Q: What is the target, and where does the binder sit?

A: It is a zinc peptidase from Lactococcus, possibly a single domain of it. A 63-residue minibinder lies against a site made mostly of strands and loops. All structures here are computed, and every statement about binding is a prediction from a modelled interface, not a measurement.

Q: The target sequence is: MKLINELSLEVGATIKYFNKEESQFLRDGMKFTVNGEDYLLVSDDNSETQTENIMYHEIGHSFYGHKHHDCYAFSLRSKQEKEAHKYMIEQRADQWLSAYDWEAQYIDYNAFMKHFEIDRRLYNLVVDVFDEILGSSQSDTASM

The starting binder is: QSEKALLVRVQVGGLDVEMYLDDYDFDDEEIKDMARDLVSFVTGINASEVKFIIVFERESRSR

Here is the predicted structure of the unmutated complex.
């Protein structure tokens, strides 16, 4: 099964694709409810990778139990939004490291972010995520 | 850090739309237009035919 299909099921919301040229107010990652049914908006000009990132971000809100979160997915202005971005980056970091069988000598953060099409504003958060993963998988004396 | 956010509720033929905006700089008319666009996009109802828009709560939040 393709990853995007698995994520769509995990999100638990109906994915609606919109055209940015035809909307003044619709944005990527907006989540809202109509008669008890949840919808997640994705612009139709996103790549598959970008769409997956948006889905990971929304799954992150559910993972951390966020009930009243901003429906604009790319904000860094709140702890909730930062946690949702962190969740997405963690999922992508695991995928990246798994492709190297955890034998990477160093982390090329720029290559990682380019490969997964991650917004450059998240650079420091990316560094923090990799530091956490590698620190928790290494003892005091381990190196990669 | 406030946990309150704007809840937008829109009624068109019994439809109830909810969304939360916790860090925004929209006036009331922009919020209503946004709600009309959301309802129109999801339901196919013409945005000009969306009538009752209820703003449930409106507050500024700090981090």
């Amino acid at each position: 099964m393709k990853l995007i299909n698995e994520l769509s099921l995990e999100v638990g919301a109906t994915i609606k694709y919109f055209n940015k040229e035809e909307s003044q107010f619709l944005r990527d990652g907006m989540k809202f409810t109509v008669n008890g049914e949840d919808y997640l908006l994705v612009s139709d000009d996103n790549s598959e990778t970008q769409t997956e990132n948006i889905m990971y971000h929304e799954i992150g809100h559910s993972f951390y139990g966020h009930k009243h979160h901003d429906c604009y997915a790319f904000s860094l202005r709140s702890k909730q939004e930062k946690e949702a971005h962190k969740y997405m980056i963690e999922q992508r970091a695991d995928q990246w490291l798994s492709a190297y069988d955890w034998e990477a000598q160093y982390i090329d953060y720029n290559a990682f972010m380019k490969h997964f099409e991650i917004d450059r504003r998240l650079y420091n958060l990316v560094v923090d995520v990799f530091d956490e993963i590698l620190g928790s998988s290494q003892s005091d004396t381990a190196s990669m | 850090q406030s946990e309150k956010a704007l809840l937008v509720r829109v009624q068109v033929g019994g439809l109830d739309v909810e969304m939360y905006l916790d860090d925004y700089d929209f006036d009331d008319e922009e919020i209503k237009d946004m709600a009309r666009d959301l309802v129109s996009f999801v339901t196919g109802i013409n945005a000009s035919e969306v009538k009752f828009i209820i703003v449930f709560e409106r507050e500024s939040r700090s981090r």

How do they meet?

A: The binder's second strand forms backbone hydrogen bonds with target Thr33, Asn35 and Cys71. Its first helix rests on a hydrophobic patch that includes target Phe25, Leu26, Met30 and Phe32.

Q: What happens when binder Leu21 goes to Lys and Arg58 to Thr?

A: Computed binding goes down. Leu21, on the second strand, only grazes target Cys71 and Tyr72, and loop residue Arg58 has no steady partner. The mutant cannot be placed reliably, so contacts offer no explanation. The starting design remains the current lead.

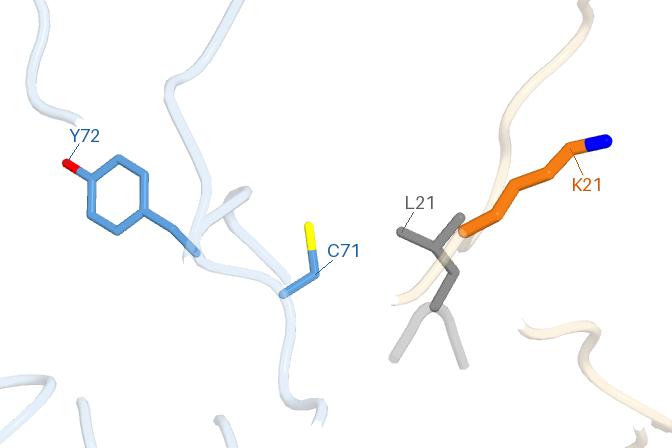
Binder Leu21 to Lys near target Cys71 and Tyr72, with the old side chain gray, the new one orange and target residues blue. The close-ups each come from a single predicted structure, whose polar contacts are dashed; the text goes by what most predictions agree on, which may be fewer bonds.

Q: What about Met19 to Phe with Asp37 to Glu?

A: The modelled interface improves, and this mutant becomes the current lead. On the strand, Met19 only brushes target Phe32, whereas the phenyl ring settles against Met30 and Phe32. On the helix, Asp37 hardly reaches the target, but the longer Glu hydrogen-bonds to target Ser23 and the backbone of Gln24 and Phe25. Either change could outweigh the loss of binder Tyr20's backbone bond to target Cys71.

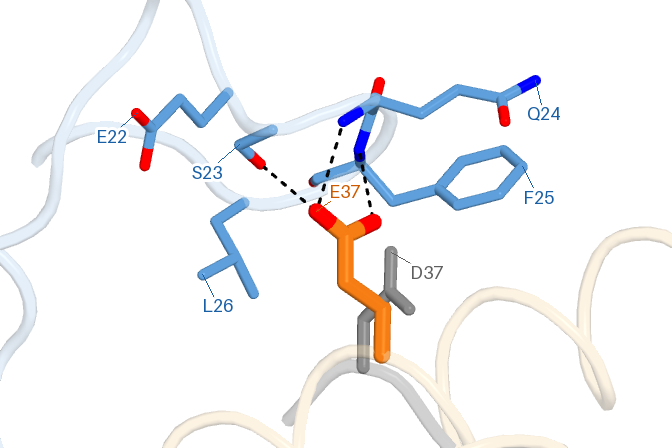
Binder Asp37 to Glu beside the target stretch from Glu22 to Leu26.

Q: And Ala5 to Pro with Leu38 to Thr?

A: Predicted binding is reduced, so neither is kept. Pro5 gives a binder loop a new contact with target His68. In the helix, Leu38 touches target Leu26 and Phe32, while the shorter Thr reaches only Phe32, which may be the cost here.

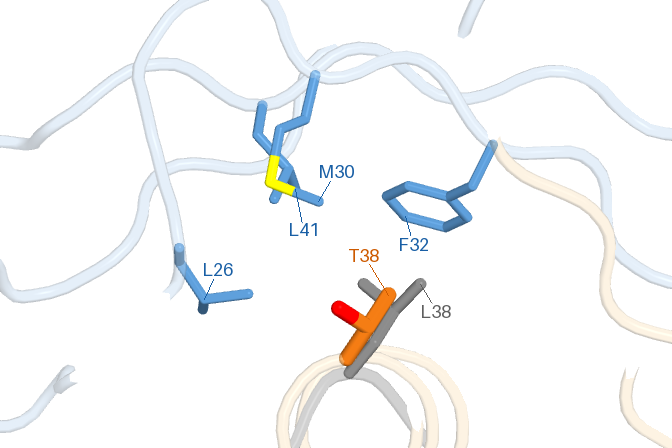
Binder Leu38 to Thr among target Leu26, Met30, Phe32 and Leu41.

Q: How does the calculation treat Gly14 to Tyr and Glu18 to Leu?

A: Predicted binding is essentially unchanged, and the current lead stands. Loop residue 14 goes from skimming target Asn35 to bonding with it through the binder backbone, and binder Arg61 gains a hydrogen bond to target Gln80. Strand residue 18 pairs with target Thr33 through main-chain atoms, which Leu supplies just as Glu does.

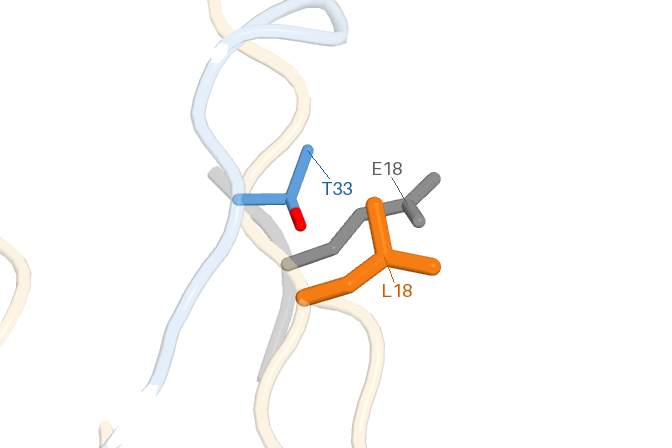
Binder Glu18 to Leu opposite target Thr33.

Q: Suppose Leu15 goes to Phe and Leu21 to Lys.

A: The pair is predicted to stabilize the complex, and both are carried forward. Strand residue 15 only grazes target Val34 and Asn35 either way. Lys21 trades marginal contacts for a salt bridge with target Asp70, and binder Phe26 now meets target Phe25. The charge pairing is a plausible cause, though Lys21 also appears in the first mutant, so its value seems to depend on context.

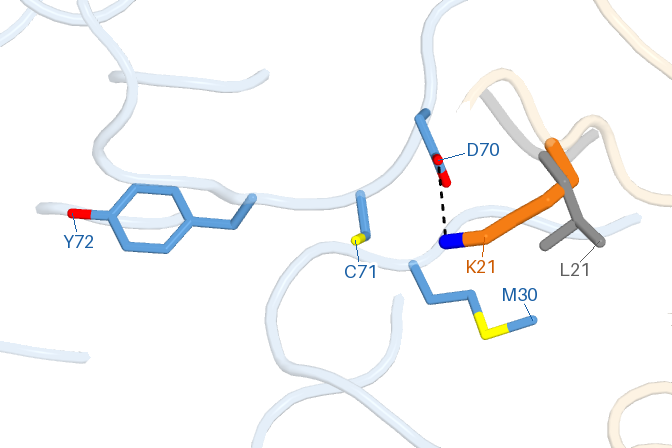
Binder Leu21 to Lys near target Met30, Asp70, Cys71 and Tyr72.

Q: What does changing both Asp16 and Asp22 to Glu do?

A: The modelled interface deteriorates, and both are dropped. Strand residue 16 keeps its backbone bonds to target Asn35. Loop residue 22 gains a hydrogen bond to target Ser78 but stays near the like charge of target Asp70. Elsewhere, contacts shift, with binder Phe26 losing target Phe25, but no clear cause emerges.

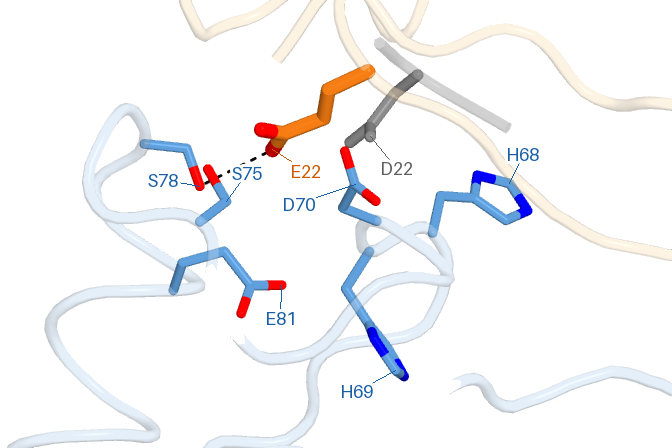
Binder Asp22 to Glu near target His68, His69, Asp70, Ser78 and Glu81.

Q: And Asp16 to Lys with Phe26 to Tyr?

A: Computed binding drops sharply, leaving the current lead in place. Lys16 preserves the backbone bonds to target Asn35. In the binder's loop, Tyr26 loses the contact Phe26 makes with target Phe25, and binder Phe41 comes away from target Leu26. Weaker hydrophobic packing may contribute, though the charge reversal could matter too.

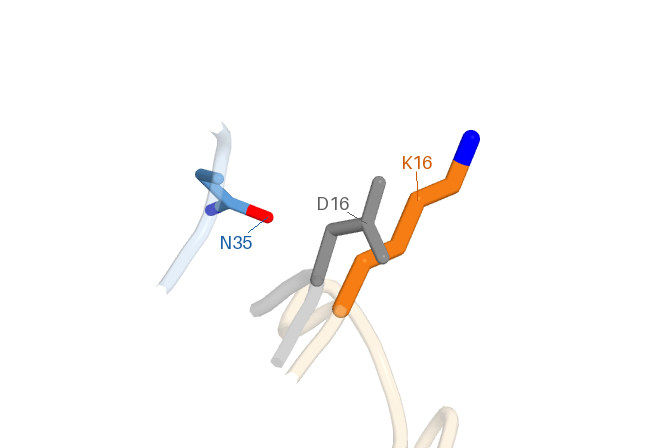
Binder Asp16 to Lys opposite target Asn35.

Q: What about Met34 to Phe, Phe41 to Tyr, Val42 to Trp and Ser62 to Asn?

A: The calculation strongly disfavors this mutant, and it is discarded. Met34, Phe41 and Val42 line the binder helix, touching target Phe25, Phe18 and Phe32 respectively, while loop residue Ser62 is peripheral. Enlarging all three may crowd the patch, but with no dependable model of the complex, that is conjecture.

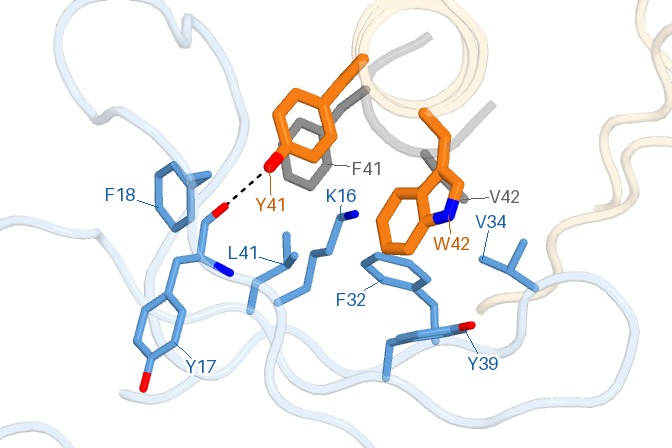
Binder Phe41 to Tyr and Val42 to Trp near target Phe18, Phe32, Val34, Tyr39 and Leu41.

Q: Take Asp16 to His, Asp22 to Tyr, Asp33 to Gly and Met34 to Tyr.

A: Predicted binding is greatly reduced, and none is retained. His16 and Tyr34 keep their predecessors' partners. Tyr22 removes the repulsion with target Asp70 and bonds to the backbone of His68 and His69. However, Gly33 almost loses target Phe25, and binder Phe26 loses it altogether. Glycine also tends to loosen helices, so several causes are possible.

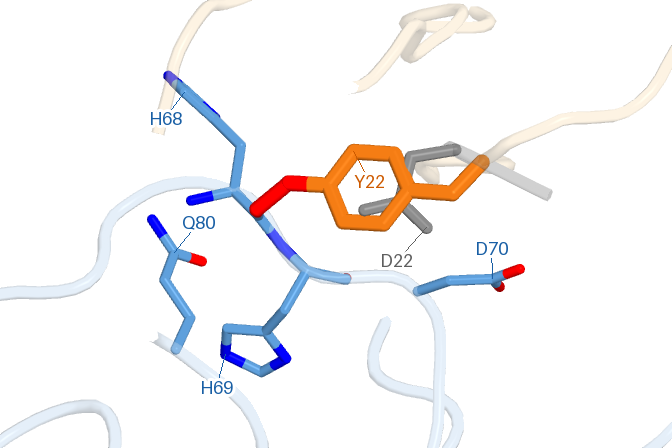
Binder Asp22 to Tyr beside target His68, His69, Asp70 and Gln80.

Q: How about Lys21 to Asp, Asp22 to Thr, Met34 to Ile and Leu38 to Thr?

A: They are predicted to destabilize the complex severely, so the current lead holds. Asp21 forfeits the salt bridge to target Asp70, and Thr22 loses a backbone bond to the same residue. In the helix, Ile34 exchanges target Met30 for Phe32, and Thr38 gives up target Leu26. The losses probably add up.

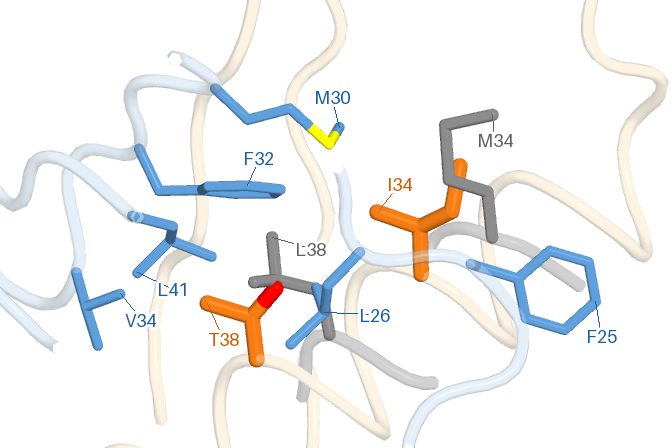
Binder Met34 to Ile and Leu38 to Thr against target Phe25, Leu26, Met30 and Phe32.

Q: What comes of Ala5 to Pro, Asp33 to Asn, Leu38 to Thr and Ser40 to Arg?

A: Computed binding goes up, making this the current lead. The binder shifts position. Pro5 meets target His68 and His69, Asn33 stays against target Phe25, and Thr38 swaps target Leu26 for Leu41 while keeping Phe32. Ser40 has no steady partner, but the long Arg reaches from the helix to the backbone of target Glu22. Pro5 and Thr38 are disfavored as a pair earlier, so the new setting probably matters, though no single change can be credited.

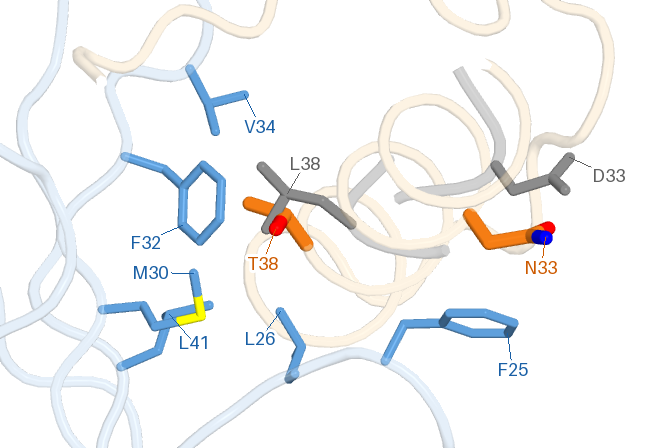
Binder Leu38 to Thr and Asp33 to Asn near target Phe25, Leu26, Phe32 and Leu41.

Q: And Tyr20 to Asp, Glu30 to Ser, Met34 to Trp and Phe41 to His?

A: The modelled interface deteriorates badly, and the mutant is set aside. In the current lead, Tyr20 touches and hydrogen-bonds to target His68, Met34 lies among target Phe25, Met30 and Phe32, and Phe41 spans target Phe18 to Leu26. Glu30 contributes little contact. Replacing three well-seated residues could explain the result, but the mutant's placement is too uncertain to tell.

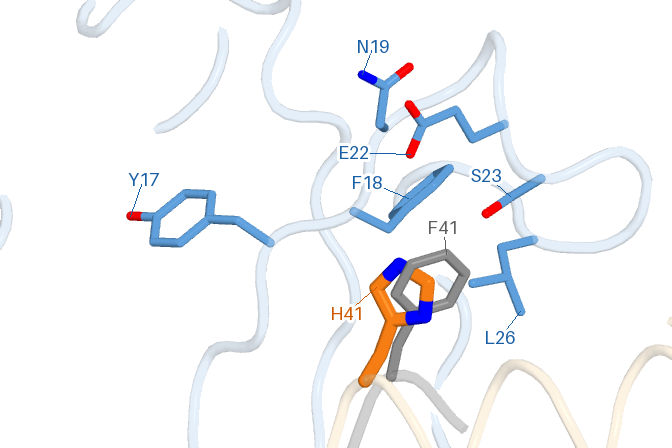
Binder Phe41 to His near target Tyr17, Phe18, Asn19, Glu22, Ser23 and Leu26.

Q: What of Asp23 to Glu, Asn33 to His, Met34 to Pro and Glu37 to Ser?

A: Predicted binding falls steeply, with nothing carried forward. No trustworthy arrangement emerges, so the reasons are inferred. Loop residue Asp23 has a salt bridge with target Arg77 at stake, and Asn33 a contact with target Phe25. Proline at 34 likely disrupts the helix, and Ser37 seems too short for Glu's bonds to the target backbone.

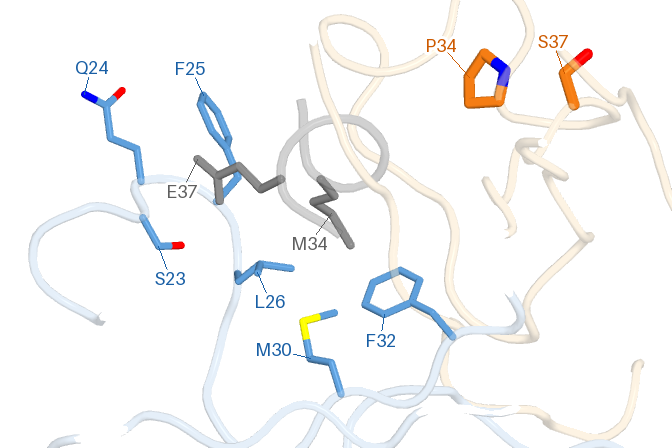
Binder Glu37 to Ser and Met34 to Pro, laid onto the earlier design's pose, near target Ser23 to Leu26, Met30 and Phe32.

Q: Consider Phe15 to Tyr, Glu18 to Ala, Asn33 to Lys and Met34 to Tyr.

A: This mutant is heavily disfavored by the calculation and goes no further. Tyr15 and Ala18 preserve the strand's contacts with target Val34 and Thr33. Lys33 leaves target Phe25. Tyr34 adds target Leu26, yet binder Thr38 and Phe41 lose target Leu41 and Glu22, respectively. The bulky ring may disturb how the helix sits.

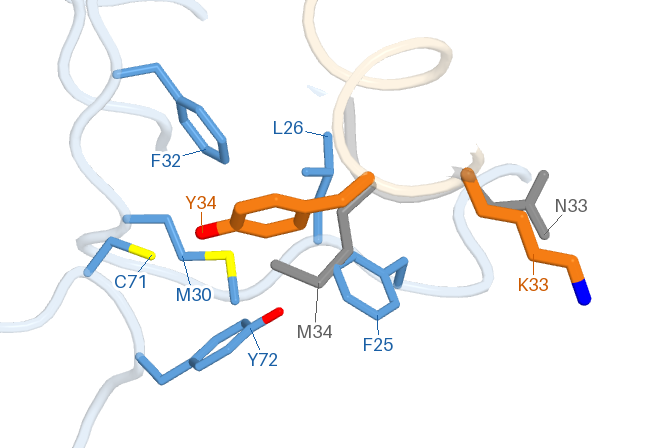
Binder Met34 to Tyr and Asn33 to Lys near target Phe25, Leu26, Met30 and Phe32.

Q: What if the helix takes Asn33 to Ser, Glu37 to Lys, Thr38 to Ile and Phe41 to Leu?

A: Computed binding goes down, and the current lead stays. Ser33 still touches target Phe25, but Ile38 loses target Leu41. Lys37 bonds to the backbone of target Glu22 in place of Glu's network, since an amine cannot accept hydrogen bonds as a carboxylate does. Leu41 on the binder reaches only target Lys16, surrendering the ring's broad contact.

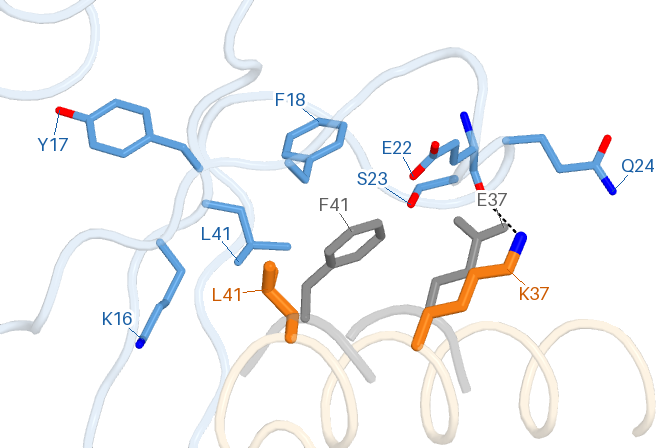
Binder Glu37 to Lys and Phe41 to Leu near target Lys16, Phe18, Glu22 and Ser23.

Q: And Asp23 to Leu with Asn33 to Tyr?

A: The pair is predicted to destabilize the complex and is not adopted. Tyr33 touches target Phe25 just as Asn does. Uncharged Leu23 loses the salt bridge to target Arg77, and neighboring binder Asp22 loses its bonds to target Asp70 and Ser78. Release of this binder loop is the likelier cause.

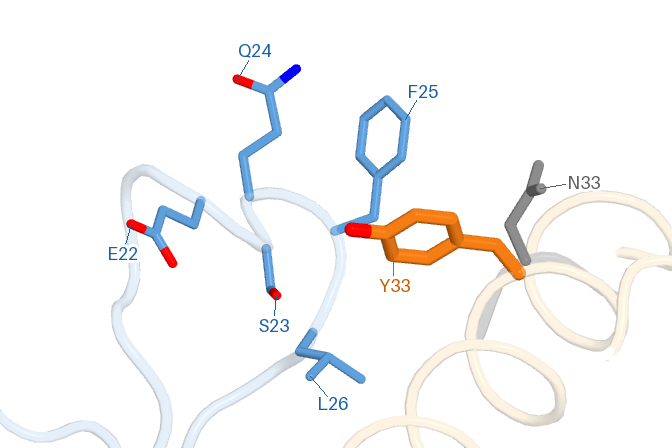
Binder Asn33 to Tyr beside the target stretch from Glu22 to Leu26.

Q: What about Glu30 to Asn with Glu37 to Asp?

A: Predicted binding is reduced, so the current lead is retained. Helix residue 30 only skims target Phe25 in either form. Asp37 keeps the charge and the bond to target Ser23, but, one methylene shorter, it misses the backbone of Gln24, Phe25 and Leu26. Binder Phe41 also loses target Asn19 and Glu22. This suggests that reach matters at position 37.

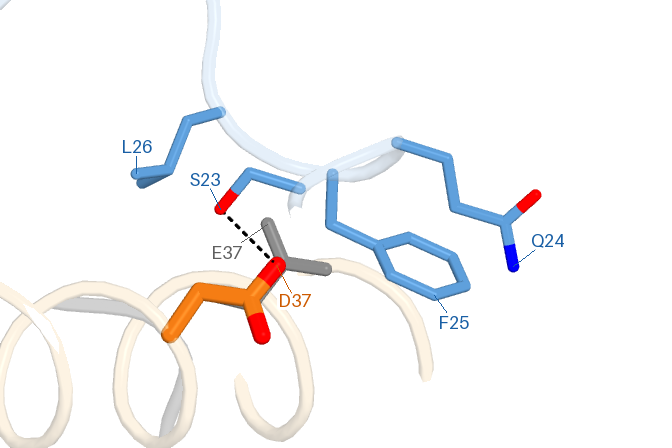
Binder Glu37 to Asp beside target Ser23, Gln24, Phe25 and Leu26.

Q: Which design comes out best overall?

A: The mutant carrying Pro5, Phe15, Phe19, Lys21, Asn33, Glu37, Thr38 and Arg40. Its predicted binding is far better than the starting design's, and its interface is modelled with confidence.

Its sequence is: QSEKPLLVRVQVGGFDVEFYKDDYDFDDEEIKNMARETVRFVTGINASEVKFIIVFERESRSR

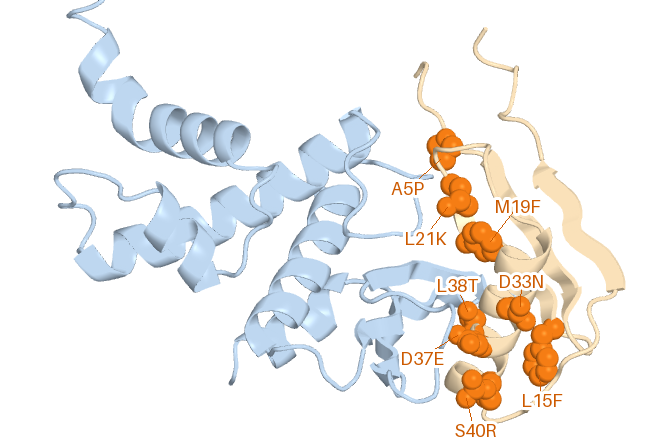
The final complex, with the target pale blue, the binder pale orange and side chains that differ from the start as orange spheres.

Q: What does this target want from a binder?

A: The predictions favor a strand whose backbone pairs with target Thr33, Asn35 and Cys71, with binder Phe19 against target Phe32 and Tyr20 against target His68. In the following loop, they favor Asp22 bonded to target Ser78 and Asp23 paired with target Arg77. Binder Lys21 arrives with a salt bridge to target Asp70, but that contact is absent from the final model.

On the binder helix, they favor flexible, hydrophobic Met at 34, a carboxylate long enough to reach the target backbone at 37, and a phenyl ring at 41. Thr38 and Arg40 suit the final pose.

They argue against shortening Glu37 or reversing its charge, removing the charge at 23, and replacing Phe41. Every mutant that replaces Met34, whether with a ring or a branched side chain, is strongly disfavored. Since changes always come in groups, each of these preferences remains an inference.